Q: The target is the ribonuclease P protein component from Candidatus Nealsonbacteria.
Target sequence: MLPKINRLKKKKDFEHVLKQGRGLKDGFLSLKFAQNGRDSTRFGFVVGRKVSSKAVIRNKIKRRLRELARVRLGEIKKGFDVVVVAGKGAGVENKEATATIFNHLIIKLLN
Starting nanobody, numbered straight along the chain: QVQLVESGGGLVQAGGSLRLSCGASGTTSPINYMGWYRQASGKQRELVASISTDGSAVYADSVKGRFTISRDNAKNTVYLQMNSLKPEDTAVYYCKAIQYVGDGVYDYWGQGTQVTVSS

Predicted structure:
Amino acid sequence: MLPKINRLKKKKDFEHVLKQGRGLKDGFLSLKFAQNGRDSTRFGFVVGRKVSSKAVIRNKIKRRLRELARVRLGEIKKGFDVVVVAGKGAGVENKEATATIFNHLIIKLLN
Amino acid sequence: QVQLVESGGGLVQAGGSLRLSCGASGTTSPINYMGWYRQASGKQRELVASISTDGSAVYADSVKGRFTISRDNAKNTVYLQMNSLKPEDTAVYYCKAIQYVGDGVYDYWGQGTQVTVSS
């Protein structure tokens, strides 16, 4: 479970990162990130309707992405707001590819 | 329940080499990622290197060209070959494993092994 201090919650903060942040993309995942002036890095997750029309499925995928971030959190430099966007192909049947792509993006971004 | 045991730490002179090993037990399922982190006294724990089941490796900039990570998937064991060691490499080195079981994502840490590099 991603700690509360590492969760990006406010719509305003999401929009800031999506509009003003730097972007990275690999396959069906992309990251946007911006410095936040805090001592911690915060994550937000967006799973597009192209992944699934069912909210239950999108929330399941979103929860898995949160867990992938949680286990790699110590590798990420502090002080960024990061939004992870999942597109078509990020379905539950592709969970290993999703993990590989996510891990590749997060390490490139912050190491 | 996965348990990680590190070995191979010790005292070495600058310019020397050490090889760390970390074995995972308590599971029959594959370990998806294994890696090494280190923590020097008074500093935060930092990534040294990680490796996936397909052999793809990532290194911290400070160790590129000097350290090599490898793994034996059949034994669920990860190795760190550390060459050209510097006093700045002195730290407790921790093994980390990440495992996917069903829909779950789990991480595990070893207890650490001390590496001390004297000038």
Every structure and every verdict on binding here comes from computation; none has been measured. The first mutant carries two substitutions, S56T in CDR2 and Y106H in CDR3. S56 has no steady contact with the target, and Y106 only grazes the target's V71. Would the pair tighten or loosen the predicted grip on the target?

A: Tighten it, and by a large margin, so both substitutions carry forward into a new incumbent. Neither T56 nor H106 gains a steady contact of its own. The changes are elsewhere: the binder's Y33 now hydrogen-bonds to the target's R72 instead of N103, and S50 gains a hydrogen bond to E75, while Y37 loses its hydrogen bond to E75 and G102 loses its backbone bond to K95. The contacts don't show which substitution matters.

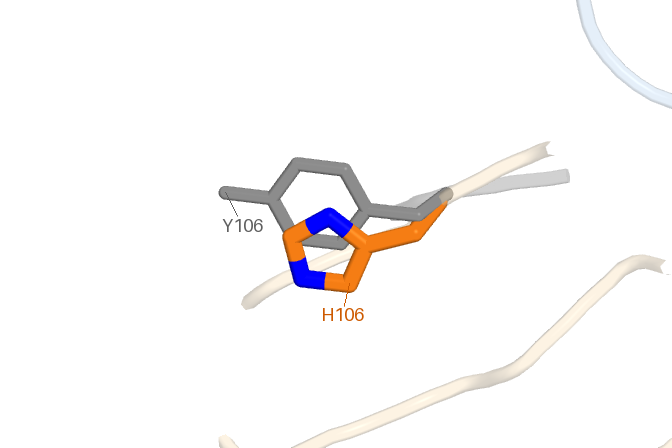
Close-up of Y106H, old side chain gray and new one orange; no target residue (blue) is near enough to be drawn. These views use one predicted model apiece and draw its polar contacts as dashes; only those that persist from model to model count as bonds in the text.

Q: Next is Y33D, in CDR1. Y33 hydrogen-bonds to the target's R72 and lies against R72 and N103. Does Y33D render the binder less effective, as modelled?

A: Yes, far less effective, and the incumbent stays. D33 does form a salt bridge with R72 and a hydrogen bond to N103, but the packing is gone, and so is S50's hydrogen bond to E75. Probably the small acidic side chain can't replace the broad contact of an aromatic ring, even with a favorable charge pairing.

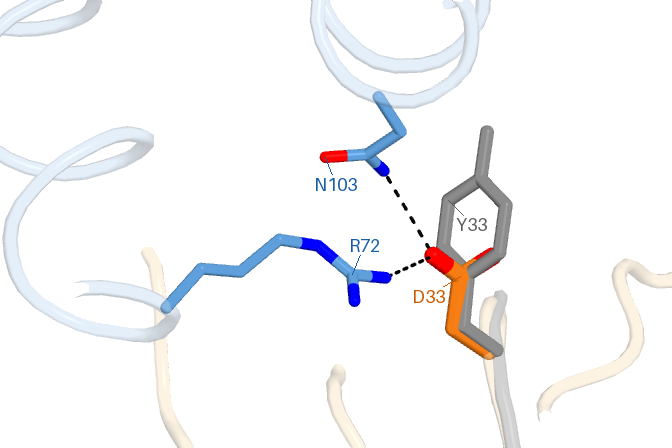
Close-up of Y33D with the target's R72 and N103, the old binder laid onto the new pose.

Q: Now D107H, in CDR3. D107 forms a salt bridge with the target's R70 and packs against V71. If D107H were made, would the model call the result a stronger or weaker binder?

A: Weaker, plainly so; the incumbent stays. The binder is placed differently, and H107 now hydrogen-bonds to the target's N94 and sits against N94 and A97. Histidine lacks aspartate's negative charge, so losing the partner for R70 is a likely cause.

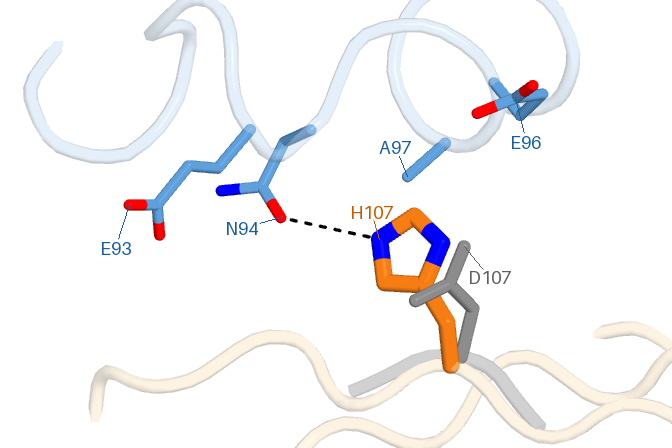
Close-up of D107H with the target's E93, N94, E96 and A97, the old binder laid onto the new pose.

Q: Consider V105L, also in CDR3. V105 nestles against the target's E67, L68 and V71. Does V105L reduce how well the binder is predicted to hold on to the target?

A: Yes, the hold is much reduced, and the incumbent is unchanged. The model finds no pose it can trust, so there are no new contacts to read. Leucine is just as greasy as valine but larger, which suggests that space here is tight.

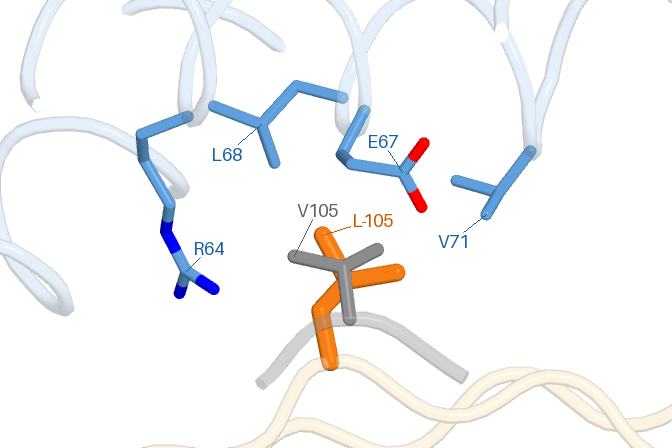
Close-up of V105L with the target's R64, E67, L68 and V71.

Q: The next mutant pairs Y100R with H106Y, both in CDR3. Y100 packs on the target's L68 and A99 and hydrogen-bonds to N103; H106 has no steady contact. Is this variant a weaker or stronger partner for the target?

A: Weaker by a wide margin, it appears from the predictions, so the incumbent stays. Neither new side chain has a reliable placement. Swapping an aromatic ring for a charged chain beside L68 and A99 is a plausible cause, but the pair alone can't separate Y100R from H106Y.

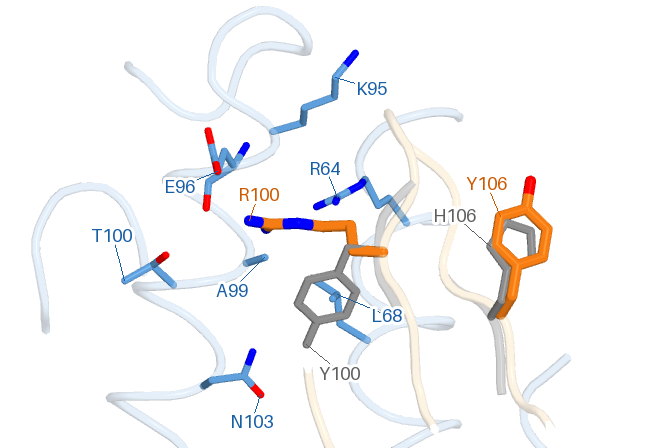
Close-up of Y100R and H106Y with the target's R64, L68, K95, E96, A99, T100 and N103, the variant laid onto the earlier design's pose.

Q: Y100D comes together with V105Y. Y100 has the contacts just described, and V105 packs on the target's E67, L68 and V71. Is this variant a predicted gain or a loss for binding?

A: Seemingly a heavy loss, and the incumbent holds its place. Again the model commits to no pose. Aspartate gives up the ring that covers L68 and A99, while tyrosine puts far more bulk at 105; either could be to blame.

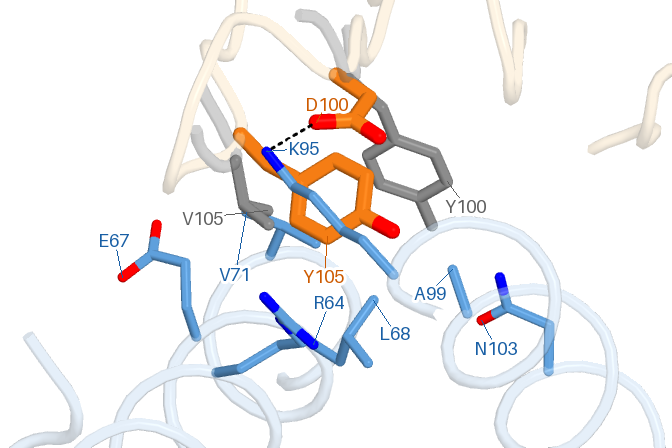
Close-up of V105Y and Y100D with the target's R64, E67, L68, V71, K95, A99 and N103.

Q: Y100D appears again, this time with D107T. Y100 covers the target's L68 and A99 and bonds to N103, while D107 pairs with R70 and touches V71. Would these two substitutions tighten or loosen the modelled grip?

A: Loosen it greatly; the incumbent stays. The binder lands in a different pose, where D100 has only a faint contact with the target's G27 and T107 a faint one with A97. The mutant gives up both an aromatic contact and a negative charge facing R70, and the predictions can't say which loss costs more.

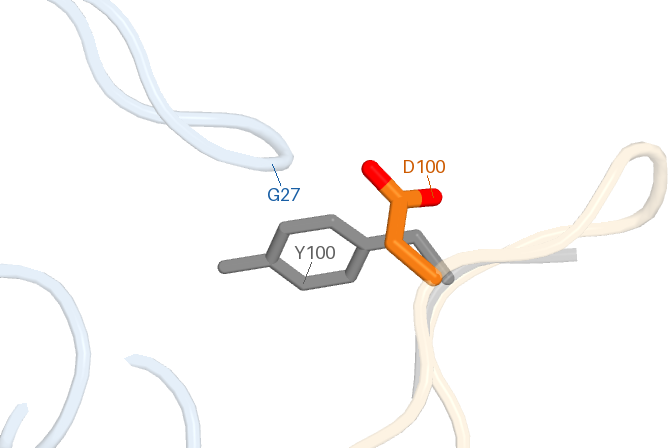
Close-up of Y100D with the target's G27, the old binder laid onto the new pose.

Q: Take V105Y alone, with V105 against the target's E67, L68 and V71. Does V105Y render the binder less effective, by prediction?

A: Yes, much less effective, and the incumbent remains. Y105 makes plenty of contact, lying against the target's R64, E67, L68 and K95, and its backbone bonds to R70. But the pose shifts: Y100 loses L68, D103 loses its salt bridge with K95, and D107 loses V71. The larger side chain probably forces its neighbors out of place.

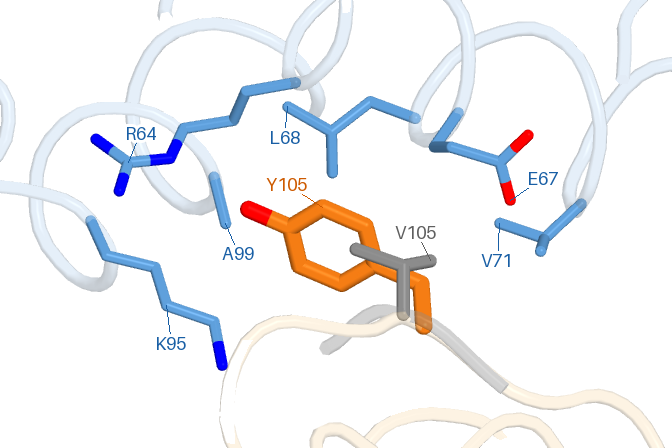
Close-up of V105Y with the target's R64, E67, L68, V71, K95 and A99.

Q: S50L is in CDR2, where S50 hydrogen-bonds to the target's E75. If S50L were made, would the result be a stronger or weaker binder on the model's account?

A: Weaker, and severely so; the incumbent stays. No dependable pose emerges. Leucine can't hydrogen-bond through its side chain, so a greasy group probably replaces a polar one right beside a charged glutamate.

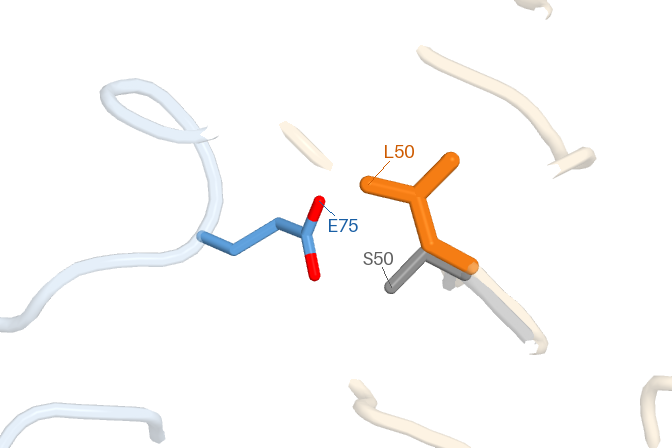
Close-up of S50L with the target's E75, the variant laid onto the earlier design's pose.

Q: V58L is also in CDR2. In the incumbent, V58 rests on the target's L110 and N111. Does V58L reduce the predicted hold?

A: Yes, it is plainly reduced, and the incumbent stays. L58 keeps its contact with L110 but not N111, and Y33 loses its hydrogen bond to R72. The extra bulk may be slightly displacing the binder.

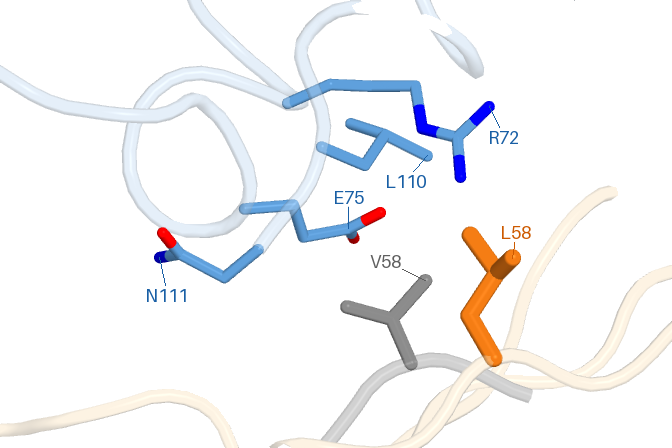
Close-up of V58L with the target's R72, E75, L110 and N111.

Q: Now D103N, in CDR3. D103 forms salt bridges with the target's K60 and K95. Is the D103N variant a weaker or stronger partner for the target?

A: Stronger, it appears from the model, by a clear step, so D103N joins the incumbent. Asparagine has no charge, and the salt bridges disappear; instead the backbone of N103 hydrogen-bonds to the target's R64. The contacts don't really explain why that trade pays.

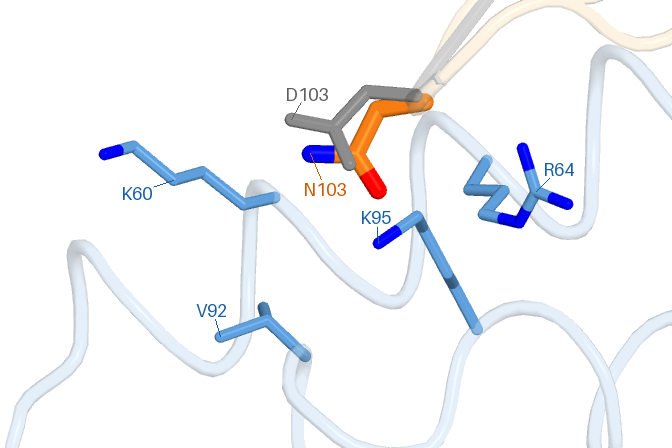
Close-up of D103N with the target's K60, R64, V92 and K95.

Q: H106Y now stands alone, on the new incumbent. H106 has no steady contact with the target. Is it a predicted gain or a loss for binding?

A: Seemingly neither; a wash, and the incumbent keeps H106. Y106 has no steady contact either, which fits the result. It also makes Y100R the likelier culprit in the earlier pair, though the incumbent has changed since then.

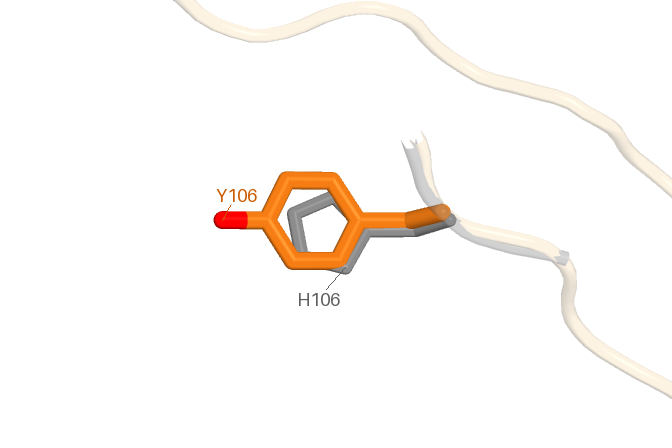
Close-up of H106Y; no target residue is near enough to be drawn.

Q: The next mutant joins Y59F in CDR2 to G104L in CDR3. Y59 just brushes the target's N111, and G104 just brushes R64. Would the pair tighten or loosen the computed grip?

A: Loosen it, by a large margin; the incumbent stays. The pose changes, leaving F59 with a slight touch on the target's R72 and L104 with no steady contact. Glycine has no side chain, so adding leucine's bulk may disturb the loop, but the pair doesn't prove it.

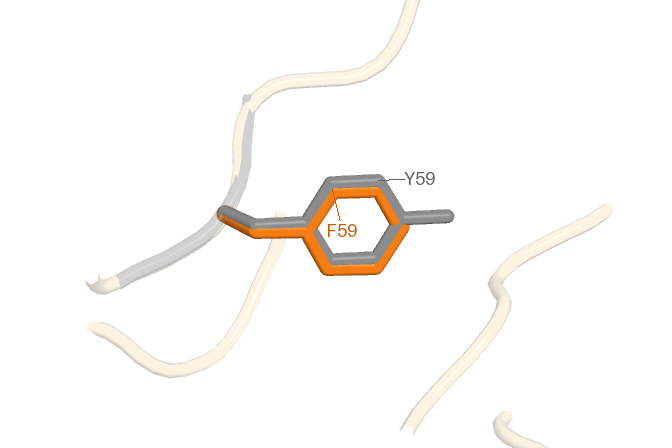
Close-up of Y59F, the old binder laid onto the new pose; no target residue is near enough to be drawn.

Q: D54G is in CDR2, where D54 has no steady contact with the target. Does D54G render the binder less effective in the predictions?

A: No, plainly more effective, and D54G is carried forward. G54 doesn't touch the target steadily either, so the contacts leave this gain unexplained.

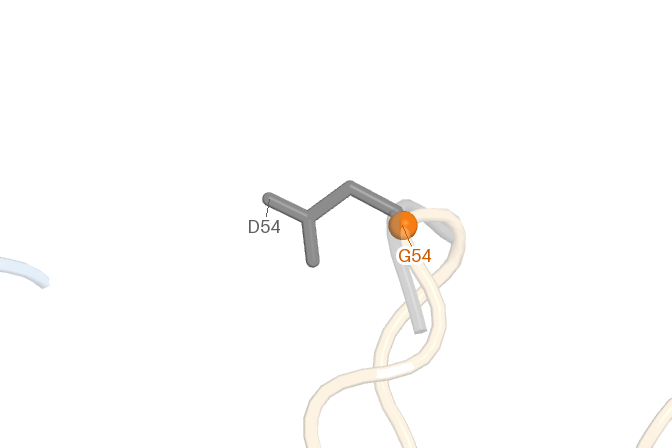
Close-up of D54G; no target residue is near enough to be drawn.

Q: Y33M comes with D107S. Y33 bonds to the target's R72 and packs on R72 and N103; D107 pairs with R70 and packs on V71. Would the model call the result a stronger or weaker binder?

A: Weaker, drastically so, and the incumbent stays. Neither M33 nor S107 can be placed with confidence. Methionine has no ring and serine no charge, so both positions may contribute.

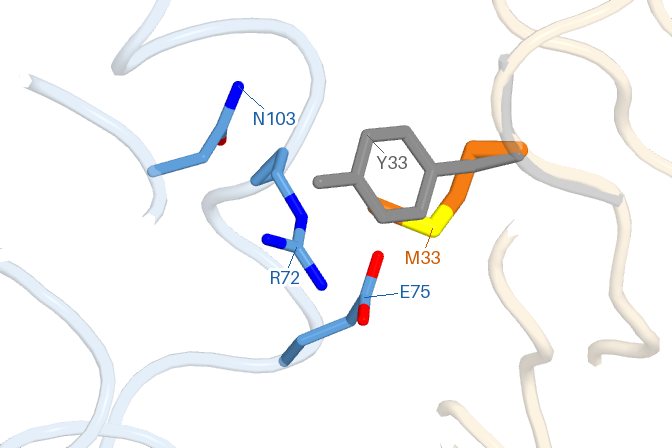
Close-up of Y33M with the target's R72, E75 and N103, the variant laid onto the earlier design's pose.

Q: Y100R returns, now with D107N. Y100 covers the target's L68 and A99 and bonds to N103, and D107 pairs with R70. Do these substitutions reduce the predicted hold on the target?

A: Yes, very much, and the incumbent stays. In a different pose, R100 forms a salt bridge with the target's D26 and N107 hydrogen-bonds to N94. Those new polar contacts apparently don't make up for the lost ring and the lost charge, whose shares can't be separated.

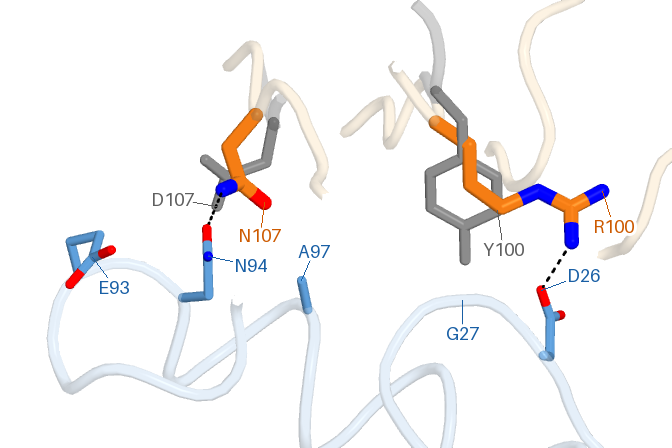
Close-up of Y100R and D107N with the target's D26, G27, E93, N94 and A97, the old binder laid onto the new pose.

Q: Y59V changes CDR2 alone, where Y59 barely meets the target's N111. Is the variant a weaker or stronger partner?

A: Apparently neither, by prediction, so the incumbent keeps Y59. V59 has no steady contact, and so little was there before that little is lost. This turns some suspicion toward G104L in the earlier pair, although valine is not phenylalanine.

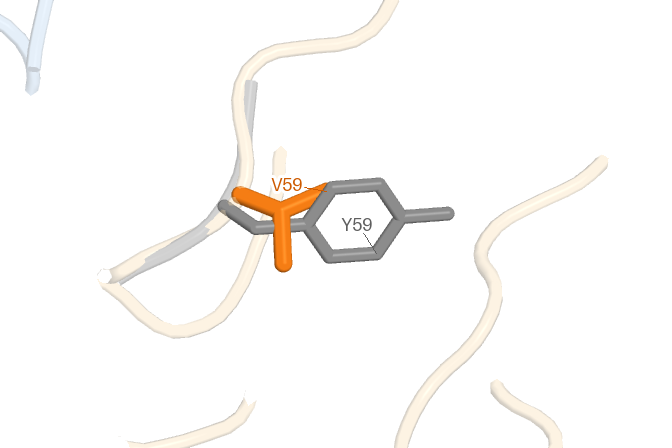
Close-up of Y59V; no target residue is near enough to be drawn.

Q: Which design is the overall best, then?

A: The incumbent carrying S56T, Y106H, D103N and D54G, which is predicted to bind far better than the start.
Final sequence: QVQLVESGGGLVQAGGSLRLSCGASGTTSPINYMGWYRQASGKQRELVASISTGGTAVYADSVKGRFTISRDNAKNTVYLQMNSLKPEDTAVYYCKAIQYVGNGVHDYWGQGTQVTVSS

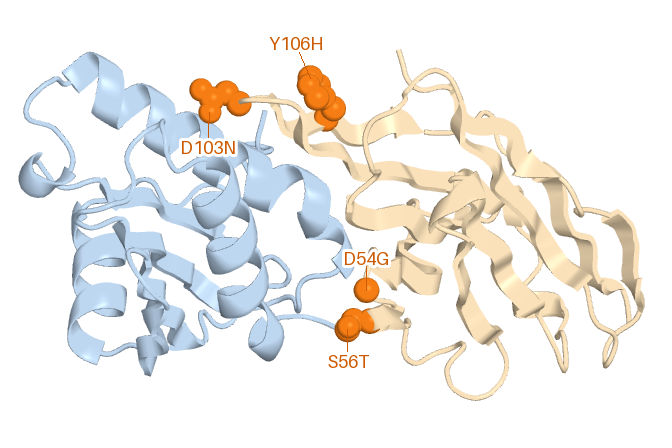
The whole final complex, target pale blue and binder pale orange, with the side chains that differ from the start as orange spheres.

Q: What does this target want from a binder?

A: The predictions favor a binder that fits closely over the target's helical patch around E67, L68, R70, V71, R72 and E75. At 105 they favor valine: both leucine and tyrosine, each tested alone, do far worse. At 107 they favor aspartate, whose negative charge faces R70; histidine alone is worse, and threonine, serine and asparagine all fail in pairs.

Tyrosine suits 33, where it meets R72 and N103, and aspartate's salt bridge is no substitute. Tyrosine also looks right at 100, over L68 and A99, though arginine and aspartate were only tried there alongside other substitutions. In CDR2, a small polar serine at 50 suits E75, and valine at 58 suits L110 and N111 better than leucine does.

Positions with little contact are less predictable. At 59 valine matches tyrosine, and at 106 tyrosine matches histidine, yet glycine at 54 helps without touching the target. Asparagine at 103 beats aspartate despite losing two salt bridges. So the predictions advise against adding bulk at 105 or 58, putting a greasy side chain at 50, removing the charge at 107, or judging a substitution by its count of polar contacts alone.